Interviewer: The target is a bacterial aromatic oxygenase small subunit: MPNIPLTIELKSEVEQLLNSYVQCIDDDDLEHWPDFFTEDCLYQIIPRENHEIGLPTAVIWCDSRGMLADRVTALRHANVYQVQWYRHIISNPMISTEDGETFHVQSNYAVFKTCNDGESSVYNVGRYVDEIVRDEGVLKFKKRSAIYDTHRITTLMVIPI

The starting minibinder is: SEEKLELTREFFQQMLDLFNEGEVSKAEALDFFRQNARMGRKGGDEDFLKIAQEMIRKVEAAQ

Structure prediction before any mutation:
Amino acid sequence: MPNIPLTIELKSEVEQLLNSYVQCIDDDDLEHWPDFFTEDCLYQIIPRENHEIGLPTAVIWCDSRGMLADRVTALRHANVYQVQWYRHIISNPMISTEDGETFHVQSNYAVFKTCNDGESSVYNVGRYVDEIVRDEGVLKFKKRSAIYDTHRITTLMVIPI
Amino acid sequence: SEEKLELTREFFQQMLDLFNEGEVSKAEALDFFRQNARMGRKGGDEDFLKIAQEMIRKVEAAQ
Repeated sequence: MPNIPLTIELKSEVEQLLNSYVQCIDDDDLEHWPDFFTEDCLYQIIPRENHEIGLPTAVIWCDSRGMLADRVTALRHANVYQVQWYRHIISNPMISTEDGETFHVQSNYAVFKTCNDGESSVYNVGRYVDEIVRDEGVLKFKKRSAIYDTHRITTLMVIPI
Repeated sequence: SEEKLELTREFFQQMLDLFNEGEVSKAEALDFFRQNARMGRKGGDEDFLKIAQEMIRKVEAAQ
């Protein structure tokens, strides 16, 4: 099916969703993070090499809004009291649709972490591959895959990406 | 395919090694393997699911 042209208004609305999502995480407003997803969604974090060869393994795999909420609850009950700040930088998205209802979106991301010692370092770098839909008039993620640039597990992803 | 299953074992072994080396907690390792078991079950991939379940048993049996 050929792609349907996008309006400026739709592109702006998608960009606002992407920016609001990363700002929510970076502001430590994680209790609202699951609200960006449809109830029956998929959120996953996959190593780039695994994705490229079709290996189904995931570092994080949540297939419902409830599982996302459970992840936030688990994070809030962990006994880690180190000051850490996160900052997402995201590219302009590439957006397409074949039906005007499901929007396929890709964007690059880099997440930086700043620890108590004041050192900022790369926490995670990769690409978002998204399916975005309207859910009761509001754009939400039906699927968000963070495909990060690595060939091995080097750290656990405890905070959402 | 058998090639993908072997790569799966290698990937899961990375997590098991981190757990055995004390780099990740028991709870974190179980969360990782249980998420993959859930994915395999939902996808109907019985061989993948068996590998994930094997890893869960290894982590559960550890001190």

All structures here are computed, so every effect on binding is a prediction, not a measurement.

Would D45L/F48L help or hurt the interaction with the target?

Designer: Help, by prediction, and both changes are carried forward. The binder's Asp45, in a loop, has no lasting target contact, whereas leucine there rests against the target's Pro56. In helix 3, Leu48 keeps the phenylalanine's contact with Pro56 but loses Thr57. Covering the nonpolar proline ring may explain the gain, though neither change is tested alone.

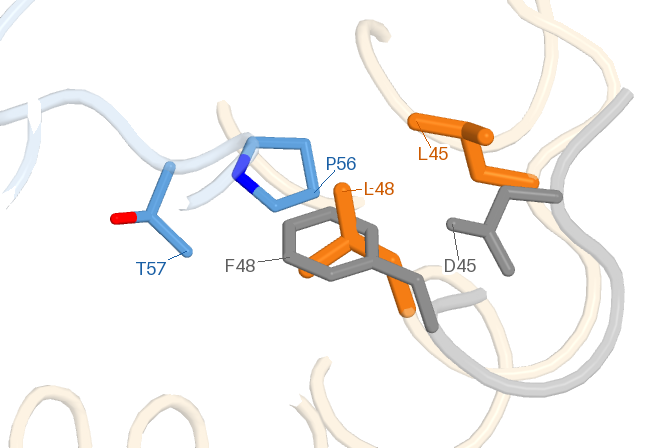
D45L/F48L beside Pro56 and Thr57, with old side chains gray, new ones orange and target residues blue. In every panel, a dashed line is a polar contact in that particular model; a bond that most other predictions lack is treated as absent in the text.

Interviewer: Assess whether N36F/R38Q damages binding.

Designer: It does; predicted binding suffers badly. In the binder's helix 2, Asn36 hydrogen-bonds to the backbone of the target's Ala58, and Arg38 lies against Trp61 and Met67. Phenylalanine's side chain cannot make that bond, and glutamine has less reach than arginine. Either could matter, but the mutant cannot be reliably placed on the target.

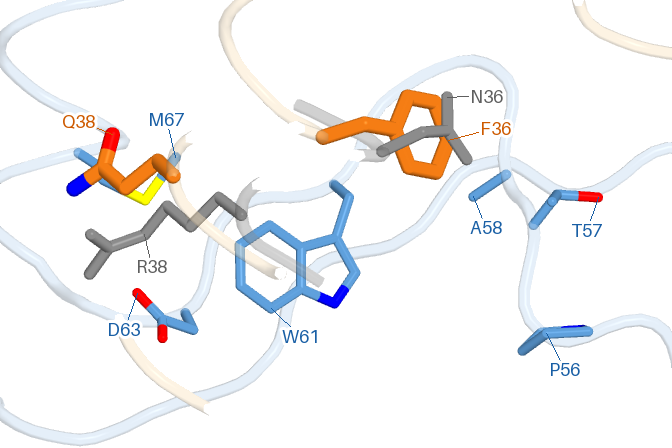
N36F/R38Q near the target's Ala58, Trp61 and Met67.

Interviewer: Is K4E/F11V an improvement or a regression over the best design so far?

Designer: A large predicted regression, with no trustworthy bound arrangement. In helix 1, the binder's Lys4 leans on the target's Leu55, while Phe11 nestles among Pro47, Thr57 and Ile153. Valine would probably leave much of that space empty, although the charge reversal at position 4 may contribute.

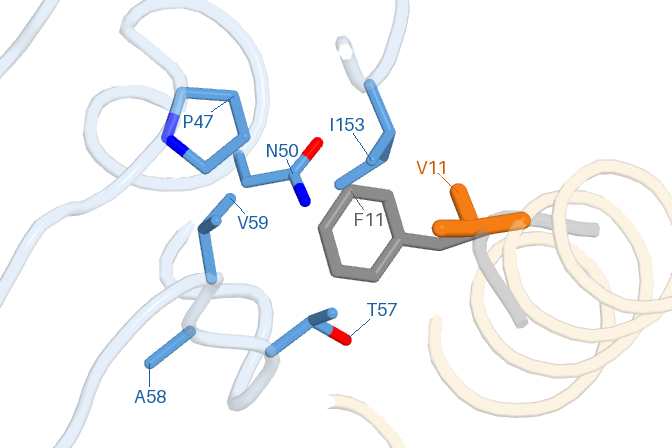
F11V among the target's Pro47, Thr57 and Ile153.

Interviewer: Would D31G/F32V help or hurt?

Designer: It is expected to hurt severely, and again the binder's position becomes uncertain. In its helix 2, Asp31 forms a salt bridge with the target's Arg71, and Phe32 covers Val59 and Ile153. The pair removes a charge and an aromatic ring, and glycine may also loosen the helix.

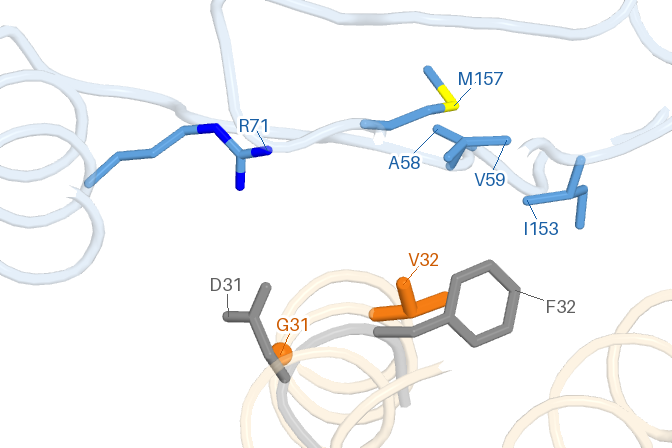
D31G/F32V near the target's Val59, Arg71 and Ile153.

Interviewer: Does G40M damage binding?

Designer: It doesn't; predicted binding improves, and the change stays. Gly40, in the binder's helix 2, makes no consistent target contact, while methionine grazes the target's Pro56 and Thr57. Elsewhere, the binder's Gln14 gains a hydrogen bond to the backbone of the target's His151, and binder Lys42 leaves target Trp61. Since the methionine's contact is light, some benefit may come from steadying the helix.

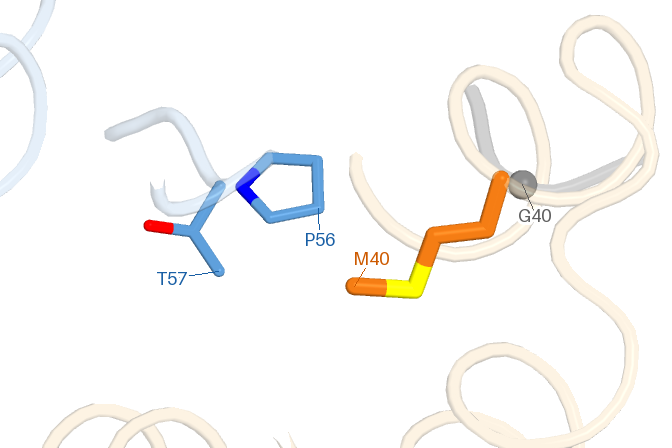
G40M beside the target's Pro56 and Thr57.

Interviewer: Is L7I/F11H/V24I an improvement or a regression?

Designer: A steep regression in the prediction. In the binder's helix 1, Ile7 keeps the target's Leu55 and adds Ile53, and loop residue 24 still meets Leu156. His11, however, only brushes Asn50, Leu55 and Ile153, where phenylalanine sat firmly against Pro47, Thr57, Ala58 and Ile153. The binder's Gln14 also loses its bonds to the target backbone. The smaller, more polar ring is the likeliest cause, though it is not isolated.

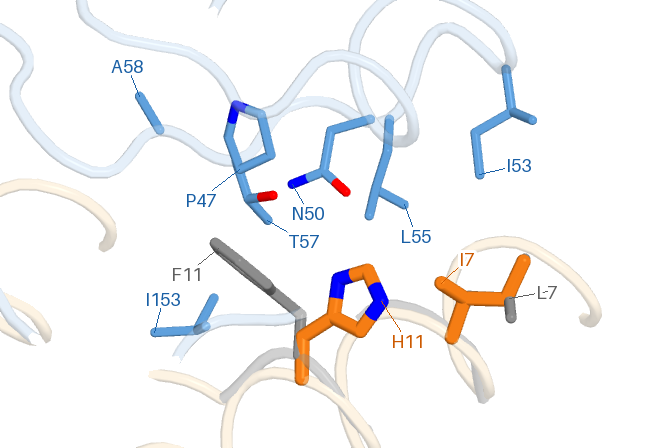
L7I/F11H near the target's Pro47, Ile53, Leu55, Thr57 and Ile153.

Interviewer: Would N20D help or hurt?

Designer: Neither, really; predicted binding is about the same, and the change is not kept. This position in the binder's helix 1 makes no steady target contact as either asparagine or aspartate, so the added charge seems to matter little.

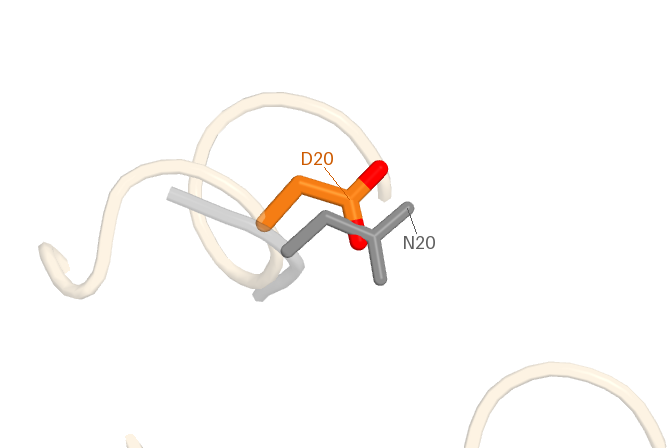
N20D, with no target residue close enough to be drawn.

Interviewer: Assess whether L7F/F32W/L48Q damages binding.

Designer: It does, heavily, according to the prediction. The binder's Phe7 trades the target's Leu55 for Glu49, Asn50 and Ile53. Trp32 retains Val59 and Ile153, adding Leu156 and a hydrogen bond to the Val59 backbone, while polar Gln48 gives up Pro56 and just skims Leu55. The binder's Lys4, Phe12 and Met15 all lose contacts, so the bulkier rings may be displacing helix 1.

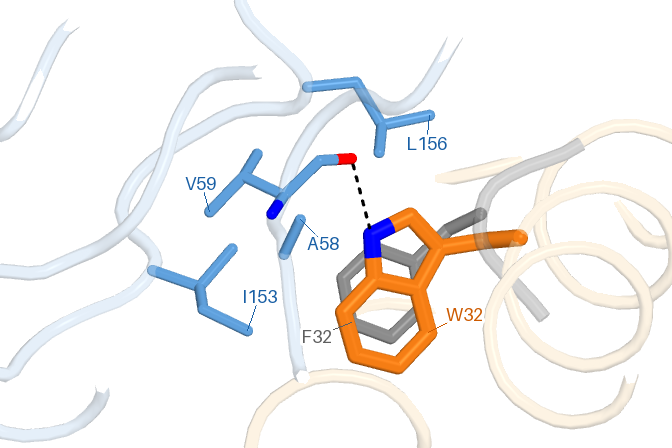
F32W near the target's Val59, Ile153 and Leu156.

Interviewer: Is F11Y an improvement or a regression?

Designer: A predicted regression. Tyrosine keeps the target's Pro47, Thr57 and Ile153 but exchanges Ala58 for Asn50. The binder's Gln14 loses its bond to the target's His151 and its packing against Ile153, and binder Gln35 slips off target Trp61. Only a hydroxyl is added, which suggests that this site closely matches phenylalanine in size and polarity.

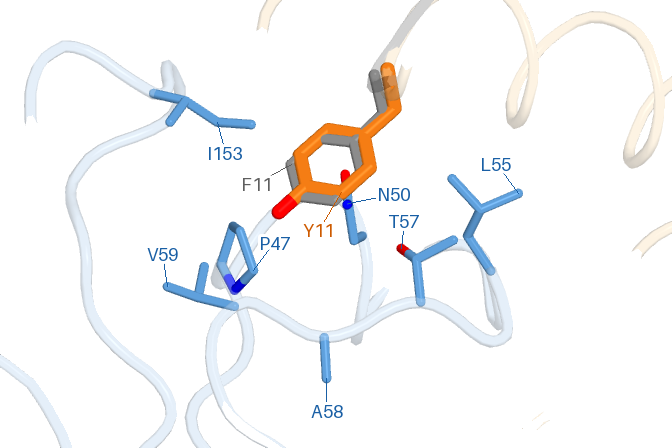
F11Y among the target's Pro47, Asn50, Thr57, Ala58 and Ile153.

Interviewer: Would L7K help or hurt?

Designer: Neither, as modelled, so leucine stays. The binder's Lys7 still lies along the target's Leu55 and also reaches Ile53. Its hydrocarbon stem can plausibly stand in for leucine while the charged tip remains in water.

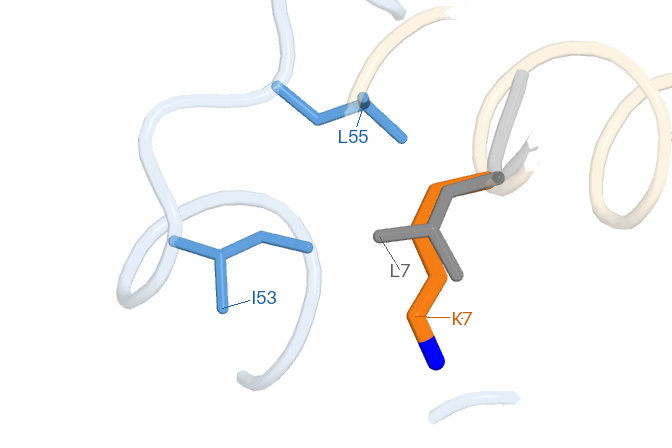
L7K beside the target's Ile53 and Leu55.

Interviewer: Does M39V damage binding?

Designer: It does; predicted binding falls sharply. From helix 2, the binder's Met39 spans the target's Pro56, Thr57 and Trp61, but valine reaches only Trp61. The binder's Lys4 loses its backbone bond to the target's Gly54, and binder Arg38 comes off Trp61. New contacts from binder residues 7, 11 and 36 do not compensate. This spot appears to need a long, flexible, nonpolar side chain.

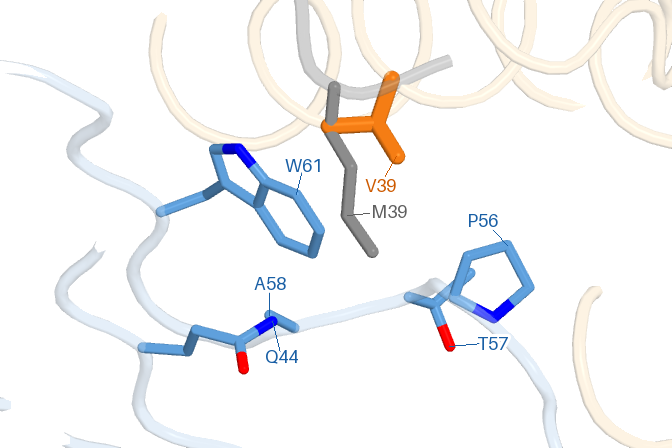
M39V near the target's Pro56, Thr57 and Trp61.

Interviewer: Is L7E/T8M/M39N an improvement or a regression?

Designer: A major predicted regression. The binder's Glu7 touches the target's Ile53 and Leu55 but brings its charge close to Glu49, also negative. Next door in helix 1, Met8 settles against Leu55, Pro56 and Thr57, more fully than threonine did. Asn39 keeps Trp61 and hydrogen-bonds to the Pro56 backbone, yet loses methionine's packing with Pro56 and Thr57. The binder's Arg38 also leaves the target's Trp61 and Met67. Shortening residue 39 again looks costly, and repulsion may add to it.

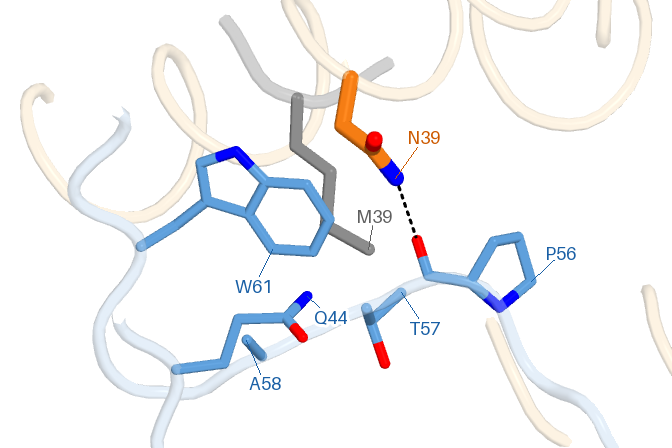
M39N near the target's Pro56, Thr57 and Trp61.

Interviewer: Would K4P/E28D/R38Y help or hurt?

Designer: Hurt, the prediction says. The binder's Pro4 lacks lysine's hydrogen bond to the backbone of the target's Gly54 and hardly reaches Leu55. In helix 2, Asp28 meets Leu156 as glutamate did, and Tyr38 keeps Trp61 and Met67 while adding a hydrogen bond to Asp63. The visible loss is at position 4, but removing a positive charge near Asp63 could also count.

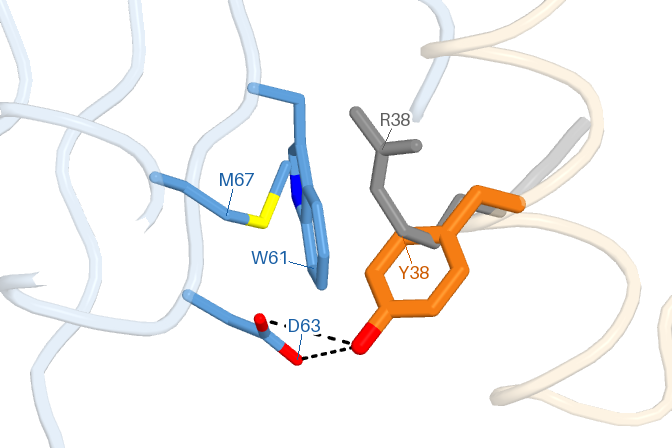
R38Y beside the target's Trp61, Asp63 and Met67.

Interviewer: Assess whether V24A/F32Y/K42R damages binding.

Designer: It does; computed binding suffers. The binder's Ala24 is left with a faint touch on the target's Leu156. Tyr32 retains Val59 and Ile153, and in helix 2 Arg42 preserves lysine's salt bridge to Asp63 while adding Trp61. The binder's Gln35 loses Trp61, though. Weaker cover of Leu156 or a hydroxyl in a greasy spot might be responsible, but the contacts don't settle it.

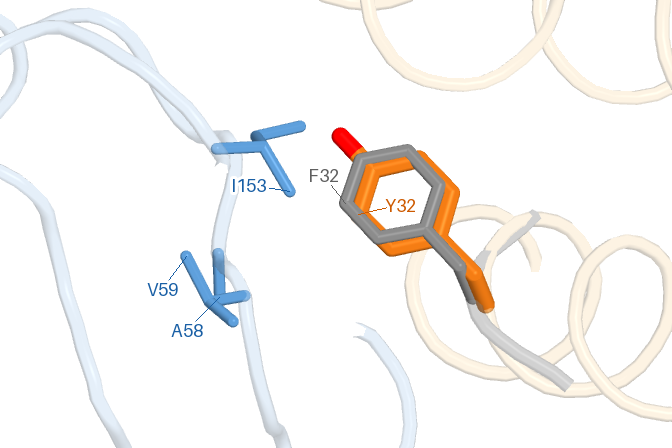
F32Y near the target's Val59 and Ile153.

Interviewer: Is M40I an improvement or a regression?

Designer: A predicted regression. Isoleucine presses more firmly against the target's Pro56, but no longer grazes Thr57. The binder gains some packing elsewhere, while its Lys4 loses the bond to the target's Gly54 and its Asp31 the salt bridge to Arg71. A side chain that branches near the backbone may suit this helical position less well than flexible methionine.

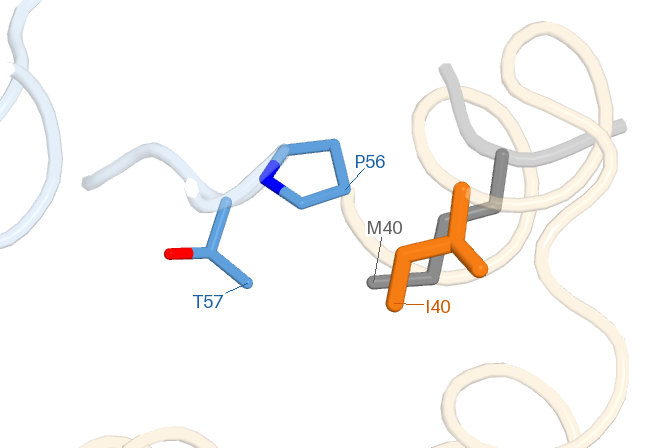
M40I beside the target's Pro56 and Thr57.

Interviewer: Would M15P/F32L/Q35M help or hurt?

Designer: It is expected to hurt. The binder's residue 15 leaves the target's Ile153, and residue 32 leaves both Val59 and Ile153, each meeting Leu156 instead. In helix 2, Met35 stays against Ile60 and Trp61 but forfeits glutamine's hydrogen bonds to the Trp61 backbone and Arg71. Proline may also distort helix 1, where the binder's Phe12 loses the target's Thr57. Any of these could contribute.

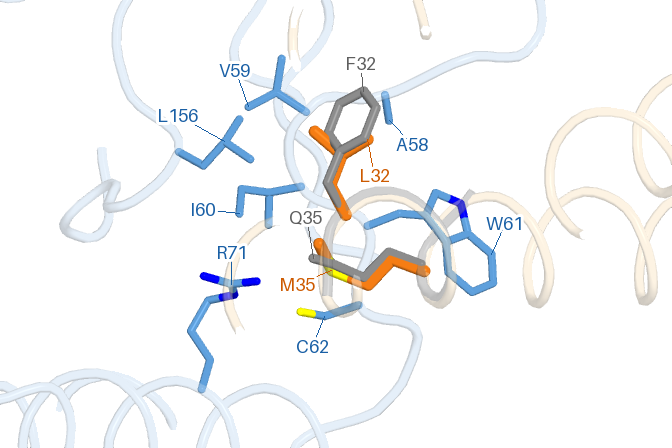
F32L/Q35M near the target's Val59, Ile60, Trp61, Arg71 and Leu156.

Interviewer: Does N20D/Q35K/L48F damage binding?

Designer: It doesn't; predicted binding improves, and all three changes are carried forward. The binder's Asp20 remains off the interface, and the restored Phe48 meets the target's Pro56 as leucine did. Lys35 abandons Ile60, Trp61 and Arg71 to lie against Met67. Binder Leu7 gains target Ile53, but the bonds to the target's Gly54 and Arg71 from binder Lys4 and Asp31 disappear. N20D was neutral alone, which points toward the other two, yet the contacts do not explain the gain.

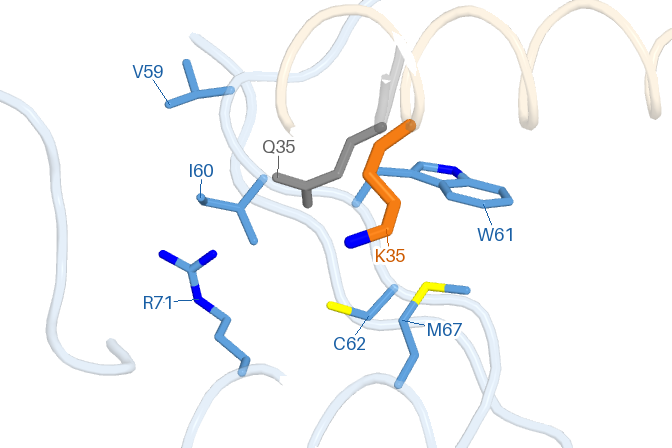
Q35K near the target's Ile60, Trp61, Met67 and Arg71.

Interviewer: Is F12L/K42T an improvement or a regression?

Designer: A regression, as predicted here. In the binder's helix 1, Phe12 rests against the target's Thr57, and leucine loses that contact. Thr42 only brushes Trp61 and Asp63 and has no charge for lysine's salt bridge. The binder's Arg38 picks up contact with Asp63, apparently without making up for those losses.

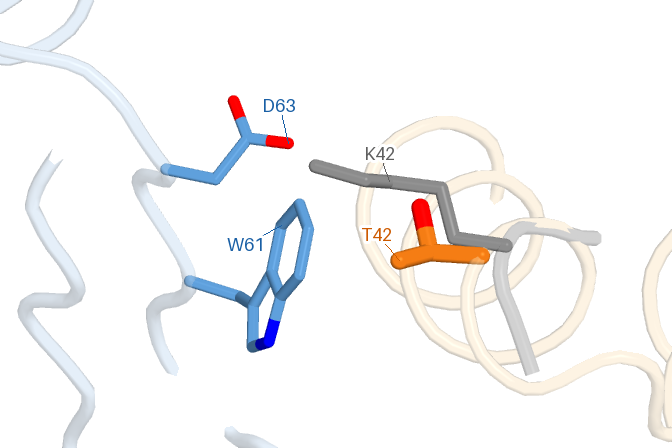
K42T beside the target's Trp61 and Asp63.

Interviewer: Would V24A/E28A/D31P help or hurt?

Designer: Hurt, by prediction. The binder's Ala24 again weakens contact with the target's Leu156, although Ala28 sits closer against it than glutamate did. Residue 31 has no steady target contact before or after, but proline could disturb helix 2, which would fit the binder's Arg38 losing the target's Met67.

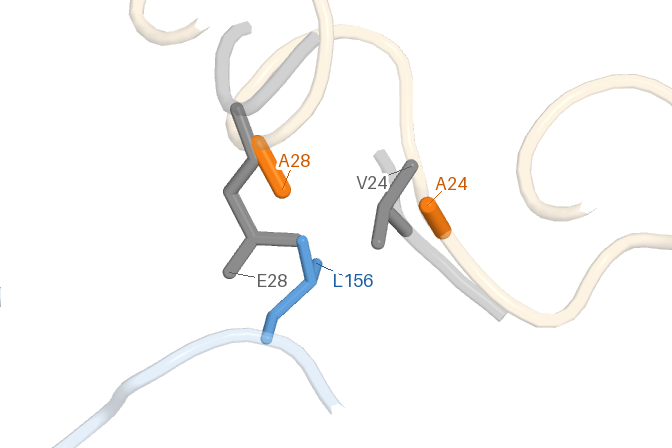
V24A/E28A beside the target's Leu156.

Interviewer: Which design comes out best overall?

Designer: The one carrying N20D/Q35K/G40M/D45L, with Phe48 back as it began. Its modelled interface is confident, and it is predicted to bind far better than the start: SEEKLELTREFFQQMLDLFDEGEVSKAEALDFFRKNARMMRKGGLEDFLKIAQEMIRKVEAAQ

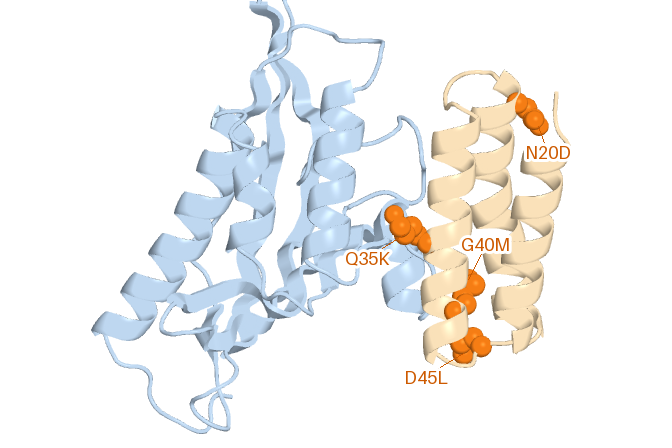
The final complex, with the target pale blue, the binder pale orange and side chains that differ from the start as orange spheres.

Interviewer: What does this target want from a binder?

Designer: The predictions favor nonpolar cover for the target's loop from Leu55 to Ala58, along with Pro47, Val59, Trp61 and Ile153. The clearest evidence supports phenylalanine at binder position 11 and long, flexible methionines at 39 and 40. With less certainty, since they changed only in groups, the predictions favor phenylalanine at 12 and 32, methionine at 15, valine at 24, and Leu45 and Phe48 around the target's Pro56.

Around that core, the favored design has the binder's Gln14 and Asn36 hydrogen-bonding to the target backbone, its Arg38 and Lys42 pairing with the target's Asp63, and its Lys35 against Met67. Binder position 20 tolerates aspartate, and position 7 tolerates lysine.

The predictions argue against shortening binder residue 39, making 11 smaller or more polar, and putting isoleucine at 40. More tentatively, they discourage prolines within the helices and negative charge near the target's Glu49.